# Substitutions in a minibinder for UPF0058 protein MJ1205

The target is UPF0058 protein MJ1205, from Methanococcales.

Target sequence: MHKDELIQLHQLLIYLRKYIEKKYNCDNNEFKEYDELNIYPHHIHRTKAEHIYTIFLLSSIIAKILSDNGKIPRSVSNLLRVSGEKIKKEIQRKRCKIKNTNT

Starting binder sequence: QEDTKEEKKIYNRAKRLLIKFFKSMAKKFVEEDKEIAKALMIFLIALVKAFREAVKELVKEGEEEEEEEEEEEEEEEEEMEEELEELLEEEQ

Backbone model:
Amino acid sequence: MHKDELIQLHQLLIYLRKYIEKKYNCDNNEFKEYDELNIYPHHIHRTKAEHIYTIFLLSSIIAKILSDNGKIPRSVSNLLRVSGEKIKKEIQRKRCKIKNTNT
Amino acid sequence: QEDTKEEKKIYNRAKRLLIKFFKSMAKKFVEEDKEIAKALMIFLIALVKAFREAVKELVKEGEEEEEEEEEEEEEEEEEMEEELEELLEEEQ
């Protein structure tokens, strides 16, 4: 999937976040972890892996809210988070290599 | 009326991107972890249904007549559920 398509998907998940927050009357704290990441769709300099990670993180939170409201099993939210953490680990290993090389 | 057409266009684009991404990720993970692949497909189906509900609520406030389009969308969602079932059959 091309990076520009990942960015568009990221933007669409933000729209869906707003719909889900309104429909289920969610606390803003549900998305605190995503907001603290500070990776947004307009950050075109971020890698595909970084955008994929944010898509999985945002999706895991949406899935949690859906599962809290009986729409899907809780395991779906957990496995989405596991997927995101696997990609986060790859990004952090890559960043550590870059820092060691530059130092 | 014109707003409704534009909203359907946005919905169709969003649905296409969701399907493309999560099916691709499910295929990537299927050899590594089938449970992750299943979860991605389950989430995709749930998300498409949620987005259809969002669009349906908007259309309802404007007009109530697209019953045939709703049936087509439900058939599409059933196809995705069949694809999920194919993924699960590998457990036998």

All structures and binding effects here are computed predictions, and experiments might show something different.

## Trial 1: Leu18Asn + Lys20His

In the binder's first helix, Leu18 rests against target Leu9, and Lys20 forms a salt bridge with target Glu5.

Predicted affinity decreases sharply, so the starting design remains the running best. The variant cannot be placed reliably on the target, leaving its contacts unknown. Polar asparagine is probably a poor partner for leucine, and histidine, usually uncharged, a poor replacement in a salt bridge. Either or both could be responsible.

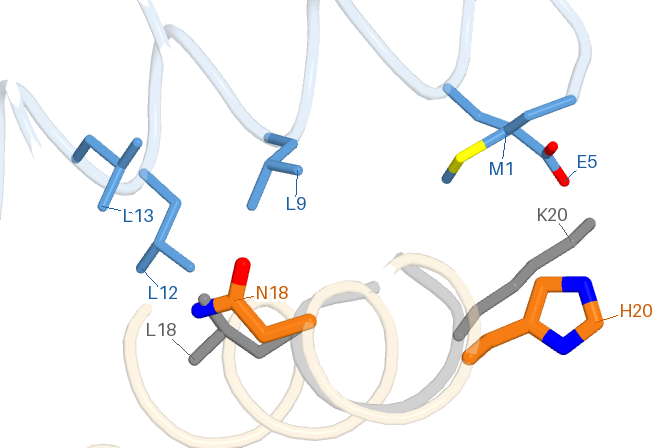
Leu18Asn + Lys20His near target Glu5 and Leu9, with old side chains gray, new ones orange and target residues blue. Dashes in these pictures mark polar contacts in a single prediction; the description keeps to bonds found in a majority of the models.

## Trial 2: Ile36Val + Ile42Val + Glu53Tyr + Glu57Phe

Along the binder's second helix, Ile36 touches target Lys86 and Ile42 touches target Val76. Binder Glu53 pairs with target Lys23, while Glu57 grazes target Tyr19.

Computed binding goes far down, and no dependable bound structure emerges. Shortening the isoleucines may loosen packing, while exchanging glutamates for aromatic rings removes negative charge near target Lys23. These possible costs cannot be separated.

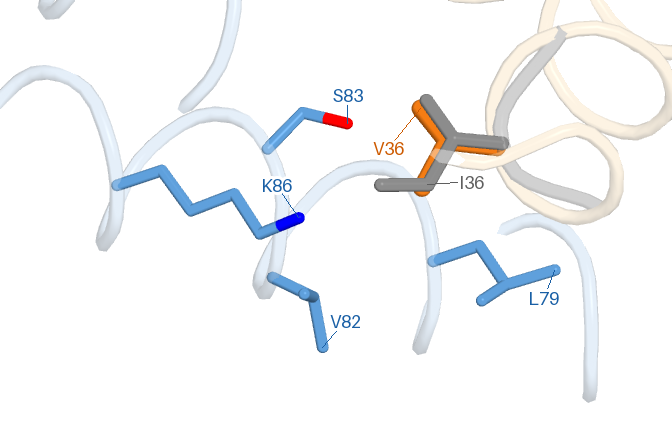
Ile36Val near target Leu79 and Lys86, with the variant overlaid on the earlier design's pose.

## Trial 3: Ile42Leu + Phe43Trp

Binder Ile42 lies against target Val76. Its neighbor Phe43 sits among target Ser59, Ile62, Ala63, Val76 and Leu80, a mostly hydrophobic pocket.

The pair decreases predicted affinity and is dropped. The variant's placement is uncertain, so any explanation is tentative: tryptophan may be too large for the pocket, or leucine's different branching may fit poorly at position 42.

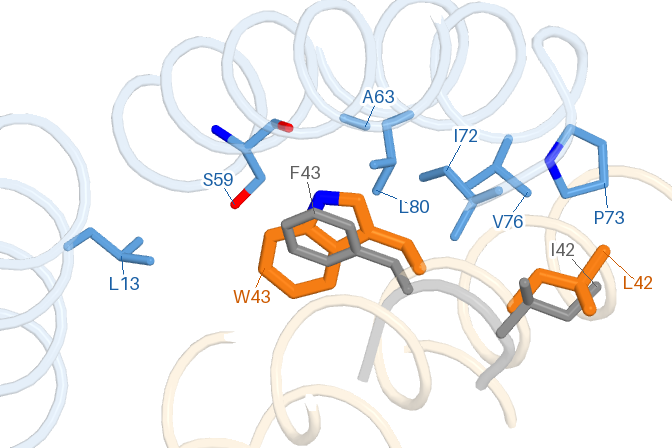
Ile42Leu + Phe43Trp overlaid on the earlier design's pose, near target Ser59, Ala63, Val76 and Leu80.

## Trial 4: Leu47Met + Ala50Val

In the second helix, binder Leu47 contacts target Leu16, and Ala50 only just reaches target Tyr19.

Computed binding goes up, and this variant becomes the running best. Met47 keeps target Leu16 and adds Ile62, while Val50 settles against target Tyr19 and Leu66. Nearby, binder Glu57 gains a hydrogen bond to target Tyr19 and a salt bridge to target Lys23. Flexible methionine and bulkier valine plausibly fill spare hydrophobic space, though neither is tested alone.

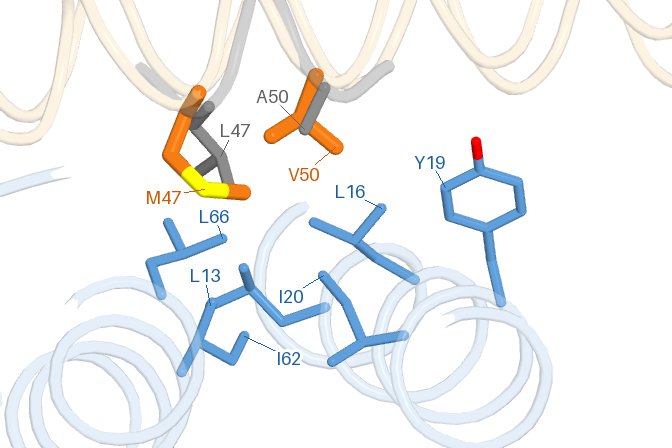
Leu47Met + Ala50Val among target Leu16, Tyr19, Ile62 and Leu66.

## Trial 5: Ala14Gly + Leu17Ile

On the first helix, binder Ala14 touches target Leu12, and Leu17 lies across target Met1, Glu5, Gln8 and Leu9.

Predicted affinity is essentially unchanged, so the running best stays. Ile17 keeps leucine's partners, whereas Gly14 hardly reaches target Leu12. The alanine methyl group seems to contribute little, and isoleucine appears to cover much the same surface as leucine.

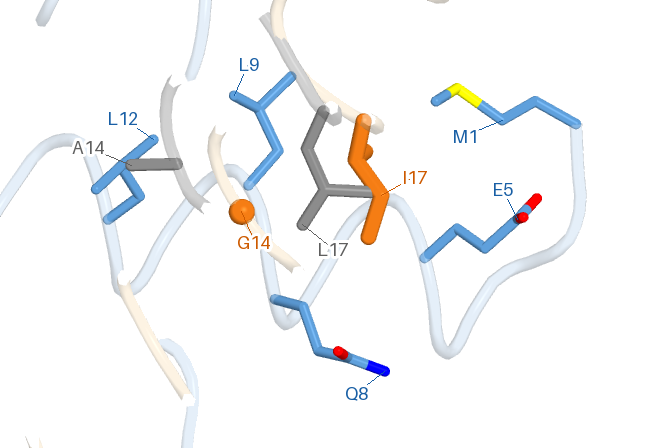
Ala14Gly + Leu17Ile beside target Met1, Glu5, Gln8, Leu9 and Leu12.

## Trial 6: Leu40Tyr + Phe43Val + Phe51Tyr + Glu57Ile

Binder Leu40 contacts target Phe56 and Leu80, Phe43 occupies its pocket, and Phe51 touches target Leu16. Binder Glu57 makes polar bonds to target Tyr19 and Lys23.

The result is a large decrease in predicted affinity. Tyr40 adds a hydrogen bond to target Ser83 and Tyr51 reaches target Leu12, but Val43 loses target Ser59 and Ile62, and Ile57 can make neither polar bond. An underfilled pocket and the lost bonds may outweigh the additions.

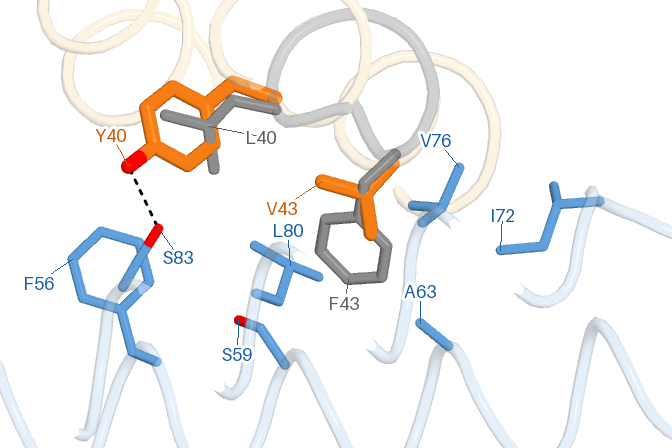
Leu40Tyr + Phe43Val near target Phe56, Ser59, Ala63, Leu80 and Ser83.

## Trial 7: Ala14Met + Phe22Met + Phe29Tyr + Phe43Met

Binder Ala14 touches target Leu12. Of the binder's phenylalanines, Phe22 meets target Phe56 and Leu80, Phe29 meets target Ser83 and Lys86, and Phe43 fills the pocket around target Ala63.

Together these substitutions send computed binding down. Met14 adds target Tyr15 and Met43 adds target Leu66 and Val76, but Met22 has no lasting contact and Tyr29 only skims the surface. Flexible methionine may replace a broad, rigid ring poorly here, even where it reaches more neighbors.

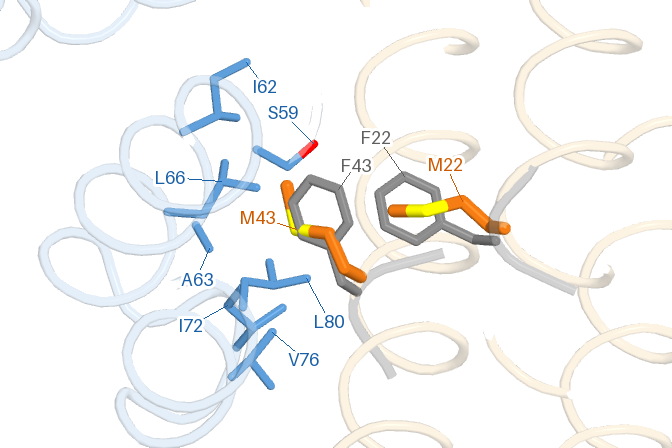
Phe22Met + Phe43Met with target Ser59, Ile62, Ala63, Leu66, Val76 and Leu80.

## Trial 8: Ala14Ser + Ala46Asn

Binder Ala14 rests on target Leu12, while Ala46 sits just within reach of target Leu66 and Ile72.

Computed binding holds steady, and neither substitution is kept. Ser14 still touches target Leu12, and Asn46 now leans on target Ile72. Both sites seem to tolerate a small polar group, perhaps because they lie near the edge of the interface.

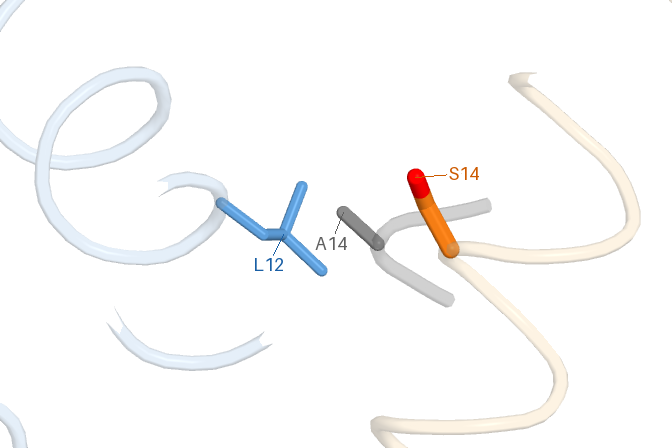
Ala14Ser beside target Leu12.

## Trial 9: Ala14Gly + Glu53Asp

In the running best, binder Ala14 contacts target Leu12, and Glu53 merely brushes target Tyr19.

There is no appreciable change in predicted affinity, and the running best stands. Gly14 makes only faint contacts. Asp53 forms a salt bridge with target Lys23, but binder Glu57 loses its own bridge to that lysine, so one charge pair may simply replace another.

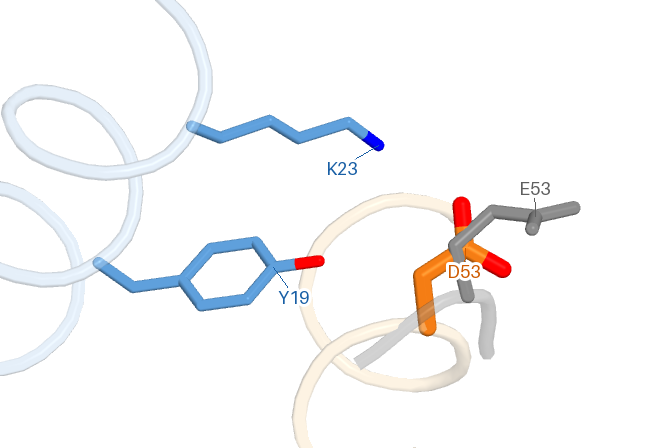
Glu53Asp near target Tyr19 and Lys23.

## Trial 10: Ala14Gly + Ile36Ala + Ala39Leu + Leu40Tyr

Binder Ala14 again starts against target Leu12. On the second helix, Ile36 touches target Lys86, Ala39 touches target Leu79, and Leu40 touches target Phe56 and Leu80.

Predicted affinity increases, and all four substitutions enter the running best. Leu39 spreads over target Ser75, Val76 and Leu79. Tyr40 lies on target Leu79 and Leu80 and hydrogen-bonds to Ser83. Ala36 also meets target Leu79, while Gly14 has little contact.

Fuller hydrophobic coverage around target Leu79 is a likely reason, although no substitution is isolated. Leu40Tyr also appears in trial 6, which shows how little a group's outcome says about one member.

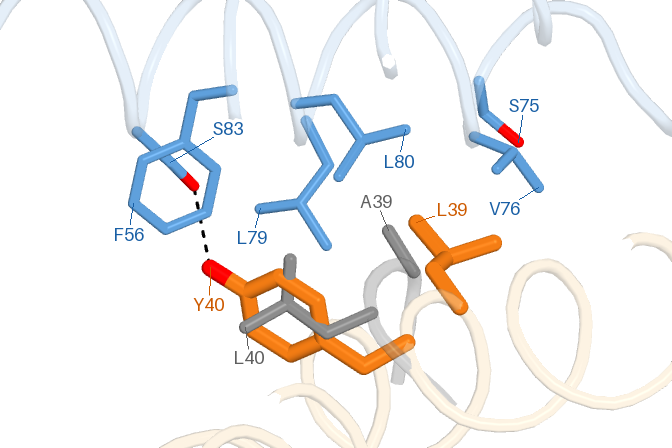
Ala39Leu + Leu40Tyr along target Ser75, Val76, Leu79, Leu80 and Ser83.

## Trial 11: Gly14Tyr + Leu17Lys + Ala36Val + Leu39Thr

Binder Gly14 grazes target Leu9 and Leu12, and Leu17 contacts target Met1, Glu5 and Gln8. Binder Ala36 and Leu39 share target Leu79, with Leu39 also covering target Ser75 and Val76.

Computed binding stays about level, so nothing is carried forward. Tyr14 meets target Gln8, Gln11 and Leu12, and Lys17 adds a salt bridge to target Glu5. However, Val36 loses stable contact and Thr39 gives up target Ser75. Gains on one helix may cancel losses on the other.

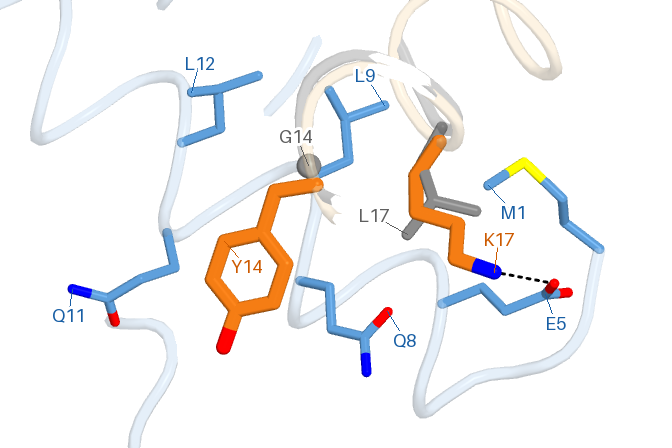
Gly14Tyr + Leu17Lys near target Glu5, Gln8, Gln11 and Leu12.

## Trial 12: Lys20Gln + Val55Gly

Binder Lys20 lies against target Met1 and pairs with target Glu5. On the second helix, Val55 lightly brushes target Tyr15.

With this pair, computed binding goes down. Gln20 keeps target Met1 but has no charge for the salt bridge, and Gly55 makes no persistent contact. The lost bridge is a plausible cause, but glycine could also destabilize the helix by freeing its backbone.

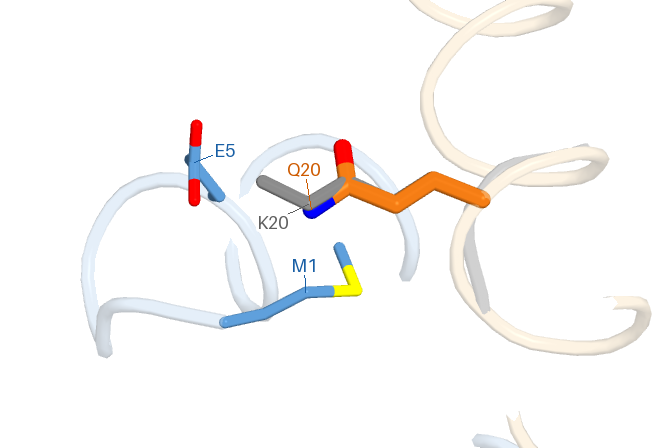
Lys20Gln beside target Met1 and Glu5.

## Trial 13: Leu17Ile + Leu58Ile

Binder Leu17 touches target Met1, Glu5 and Gln8, while Leu58, on the second helix, scarcely reaches target Tyr15.

Predicted affinity remains about the same, and the running best is retained. Ile17 adds target Leu9, and Ile58 sits more fully against target Tyr15. These isomer swaps preserve size and hydrophobicity, so the added contacts probably reflect minor rearrangements.

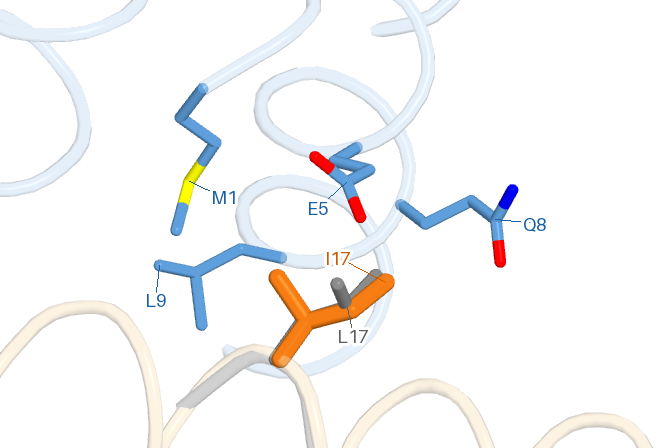
Leu17Ile with target Met1, Glu5, Gln8 and Leu9.

## Trial 14: Leu17Ile + Phe51Ile

Binder Leu17 still contacts target Met1, Glu5 and Gln8, and Phe51 rests on target Leu12 and Leu16.

An increase in predicted affinity makes this the running best. Ile17 again adds target Leu9, and Ile51 keeps both target leucines. In the first helix, binder Glu7 and Ile10 now reach target Tyr15, with Ile10 also meeting target Gln11. A few contacts lapse, including binder Met47 with target Leu16.

A smaller residue at 51 may let the first helix settle closer. That would fit the unchanged outcomes with Leu17Ile in trials 5 and 13, but Phe51Ile is not tested alone.

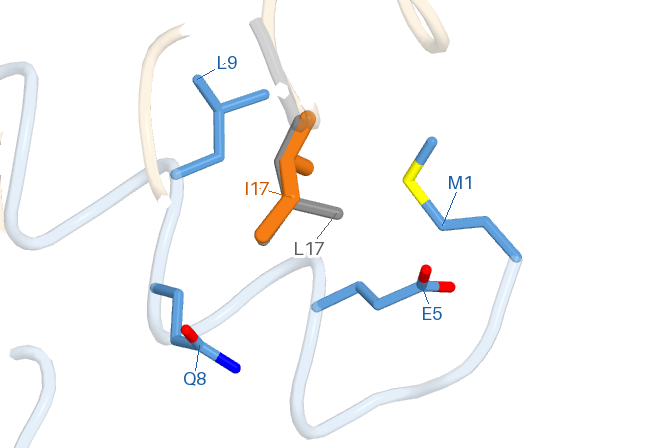
Leu17Ile against target Met1, Glu5, Gln8 and Leu9.

## Trial 15: Ala36Asn + Lys38Arg + Glu57Asp + Lys60Glu

Binder Ala36 touches target Leu79, and Glu57 both lies against and hydrogen-bonds to target Tyr19. Binder Lys38 and Lys60 have no regular target partners.

Computed binding goes down. Asn36 retains target Leu79, Arg38 and Glu60 stay out of contact, and Asp57 keeps the hydrogen bond but loses the packing. The shorter acid, or a polar amide beside leucine, may be the cost, though effects within the binder are also possible.

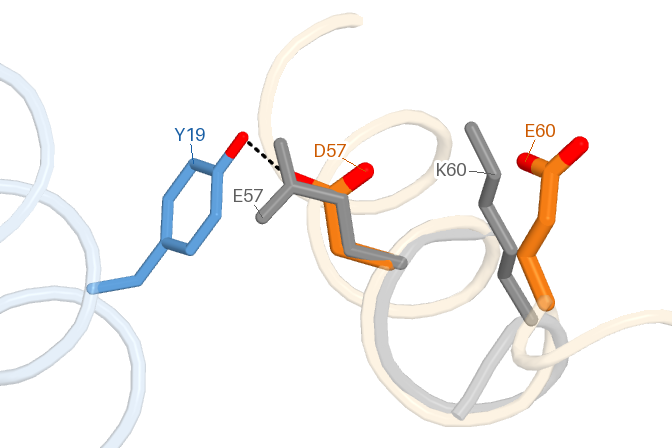
Glu57Asp + Lys60Glu with target Tyr19.

## Trial 16: Ile51Val + Ala54Trp

Binder Ile51 contacts target Leu12 and Leu16. One turn along, Ala54 touches target Tyr19.

Predicted affinity decreases. Trp54 spans target Leu12, Tyr15, Leu16 and Tyr19, but Val51 loses target Leu12. Binder Tyr11 also loses target Leu12 and Tyr15, and Ile10 loses target Gln11. The large ring may be displacing the first helix from surface it already covers.

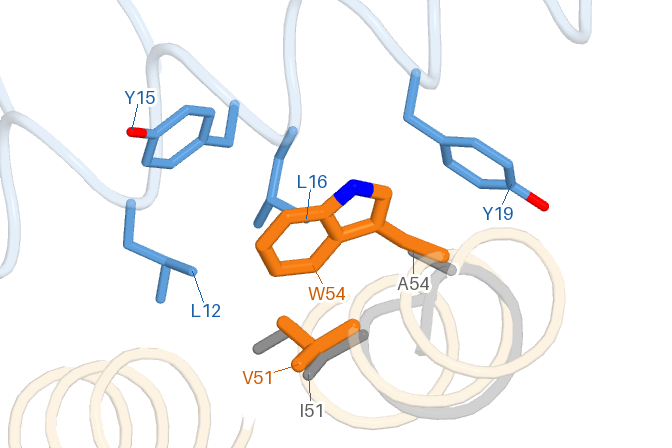
Ile51Val + Ala54Trp among target Leu12, Tyr15, Leu16 and Tyr19.

## Trial 17: Phe22Glu + Leu39Tyr

Binder Phe22 leans on target Leu80, and Leu39 covers target Ser75, Val76 and Leu79.

Relative to the running best, computed binding goes down. Tyr39 keeps the same partners, whereas Glu22 makes no stable contact. Putting a charge where a ring met hydrophobic surface is probably unfavorable, although tyrosine's bulk could contribute.

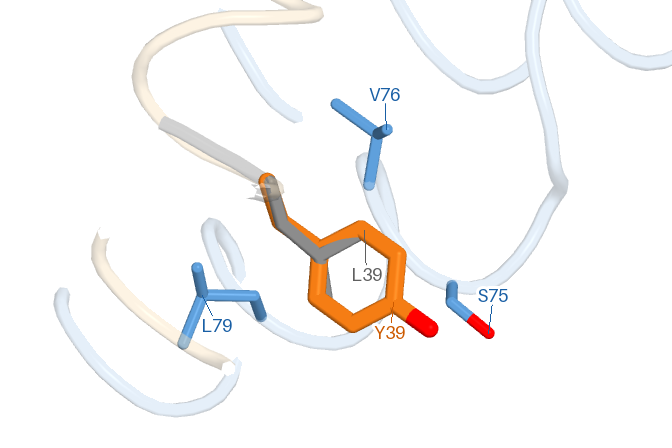
Leu39Tyr beside target Ser75, Val76 and Leu79.

## Trial 18: Tyr11Trp + Tyr40Phe

Binder Tyr11 lies on target Leu12, Tyr15 and Leu16. Binder Tyr40 contacts target Leu79 and Leu80 and hydrogen-bonds to target Ser83.

Predicted affinity hardly moves, so the running best is kept. Both new rings retain their packing partners, but Phe40 lacks the hydroxyl for the hydrogen bond. Unless Trp11 compensates, that bond seems to add little.

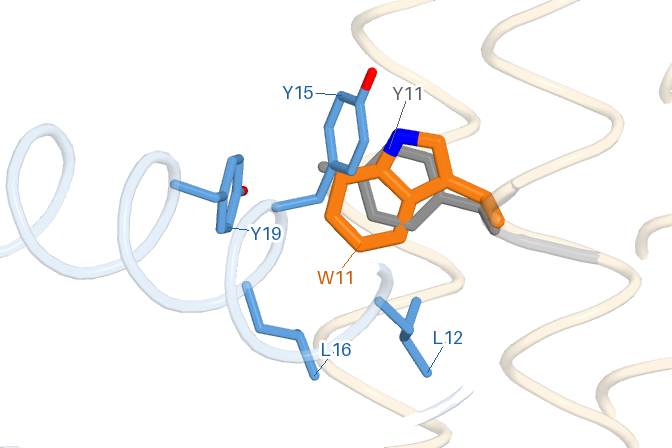
Tyr11Trp near target Leu12, Tyr15, Leu16 and Tyr19.

## The resulting design

The overall best comes from trial 14 and carries Ala14Gly + Leu17Ile + Ile36Ala + Ala39Leu + Leu40Tyr + Leu47Met + Ala50Val + Phe51Ile. Its predicted affinity is far above the starting design's, and its interface is modelled with confidence.

Final binder sequence: QEDTKEEKKIYNRGKRILIKFFKSMAKKFVEEDKEAAKLYMIFLIAMVKVIREAVKELVKEGEEEEEEEEEEEEEEEEEMEEELEELLEEEQ

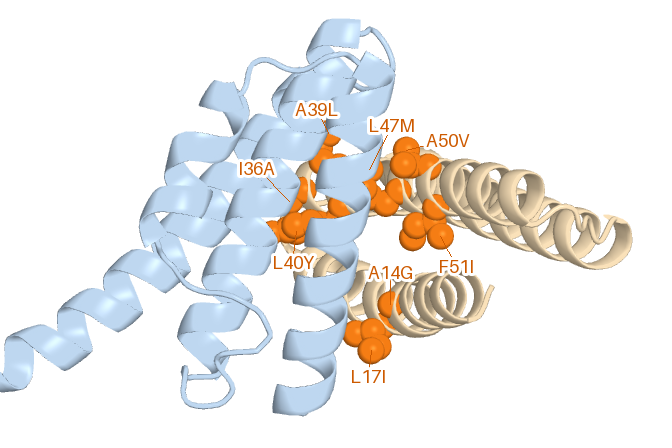
The whole final complex, with the target pale blue, the binder pale orange and side chains that differ from the start as orange spheres.

## What this target wants from a binder

The predictions favor two helices presenting a hydrophobic face flanked by polar contacts. Since every trial combines substitutions, the preferences at single positions are inferences.

On the binder's first helix, they favor an aromatic ring at 11 against target Leu12, Tyr15 and Leu16, isoleucine or leucine at 17, and phenylalanine at 22 against target Leu80. Binder Phe21, never varied, sits among target Met1, Leu6, Leu9, Ile55 and Phe56. Position 14 appears permissive.

On the second helix, they favor leucine at 39 and a ring at 40 around target Leu79, with Ile42 against target Val76 and Phe43 in the pocket by target Ser59 and Ala63. Moderately sized hydrophobic residues suit 47, 50 and 51. At the flanks, they favor binder Lys20 opposite target Glu5, an acid at 53 near target Lys23, and Glu57 against target Tyr19.

The changes to avoid are those that accompany lower computed binding: replacing binder Phe22 or Phe43, removing the charge at 20, shortening or neutralizing Glu57, making 18 polar, or crowding 54 with a large ring. The predictions favor side chains that fit the available space over those that merely touch more of the target.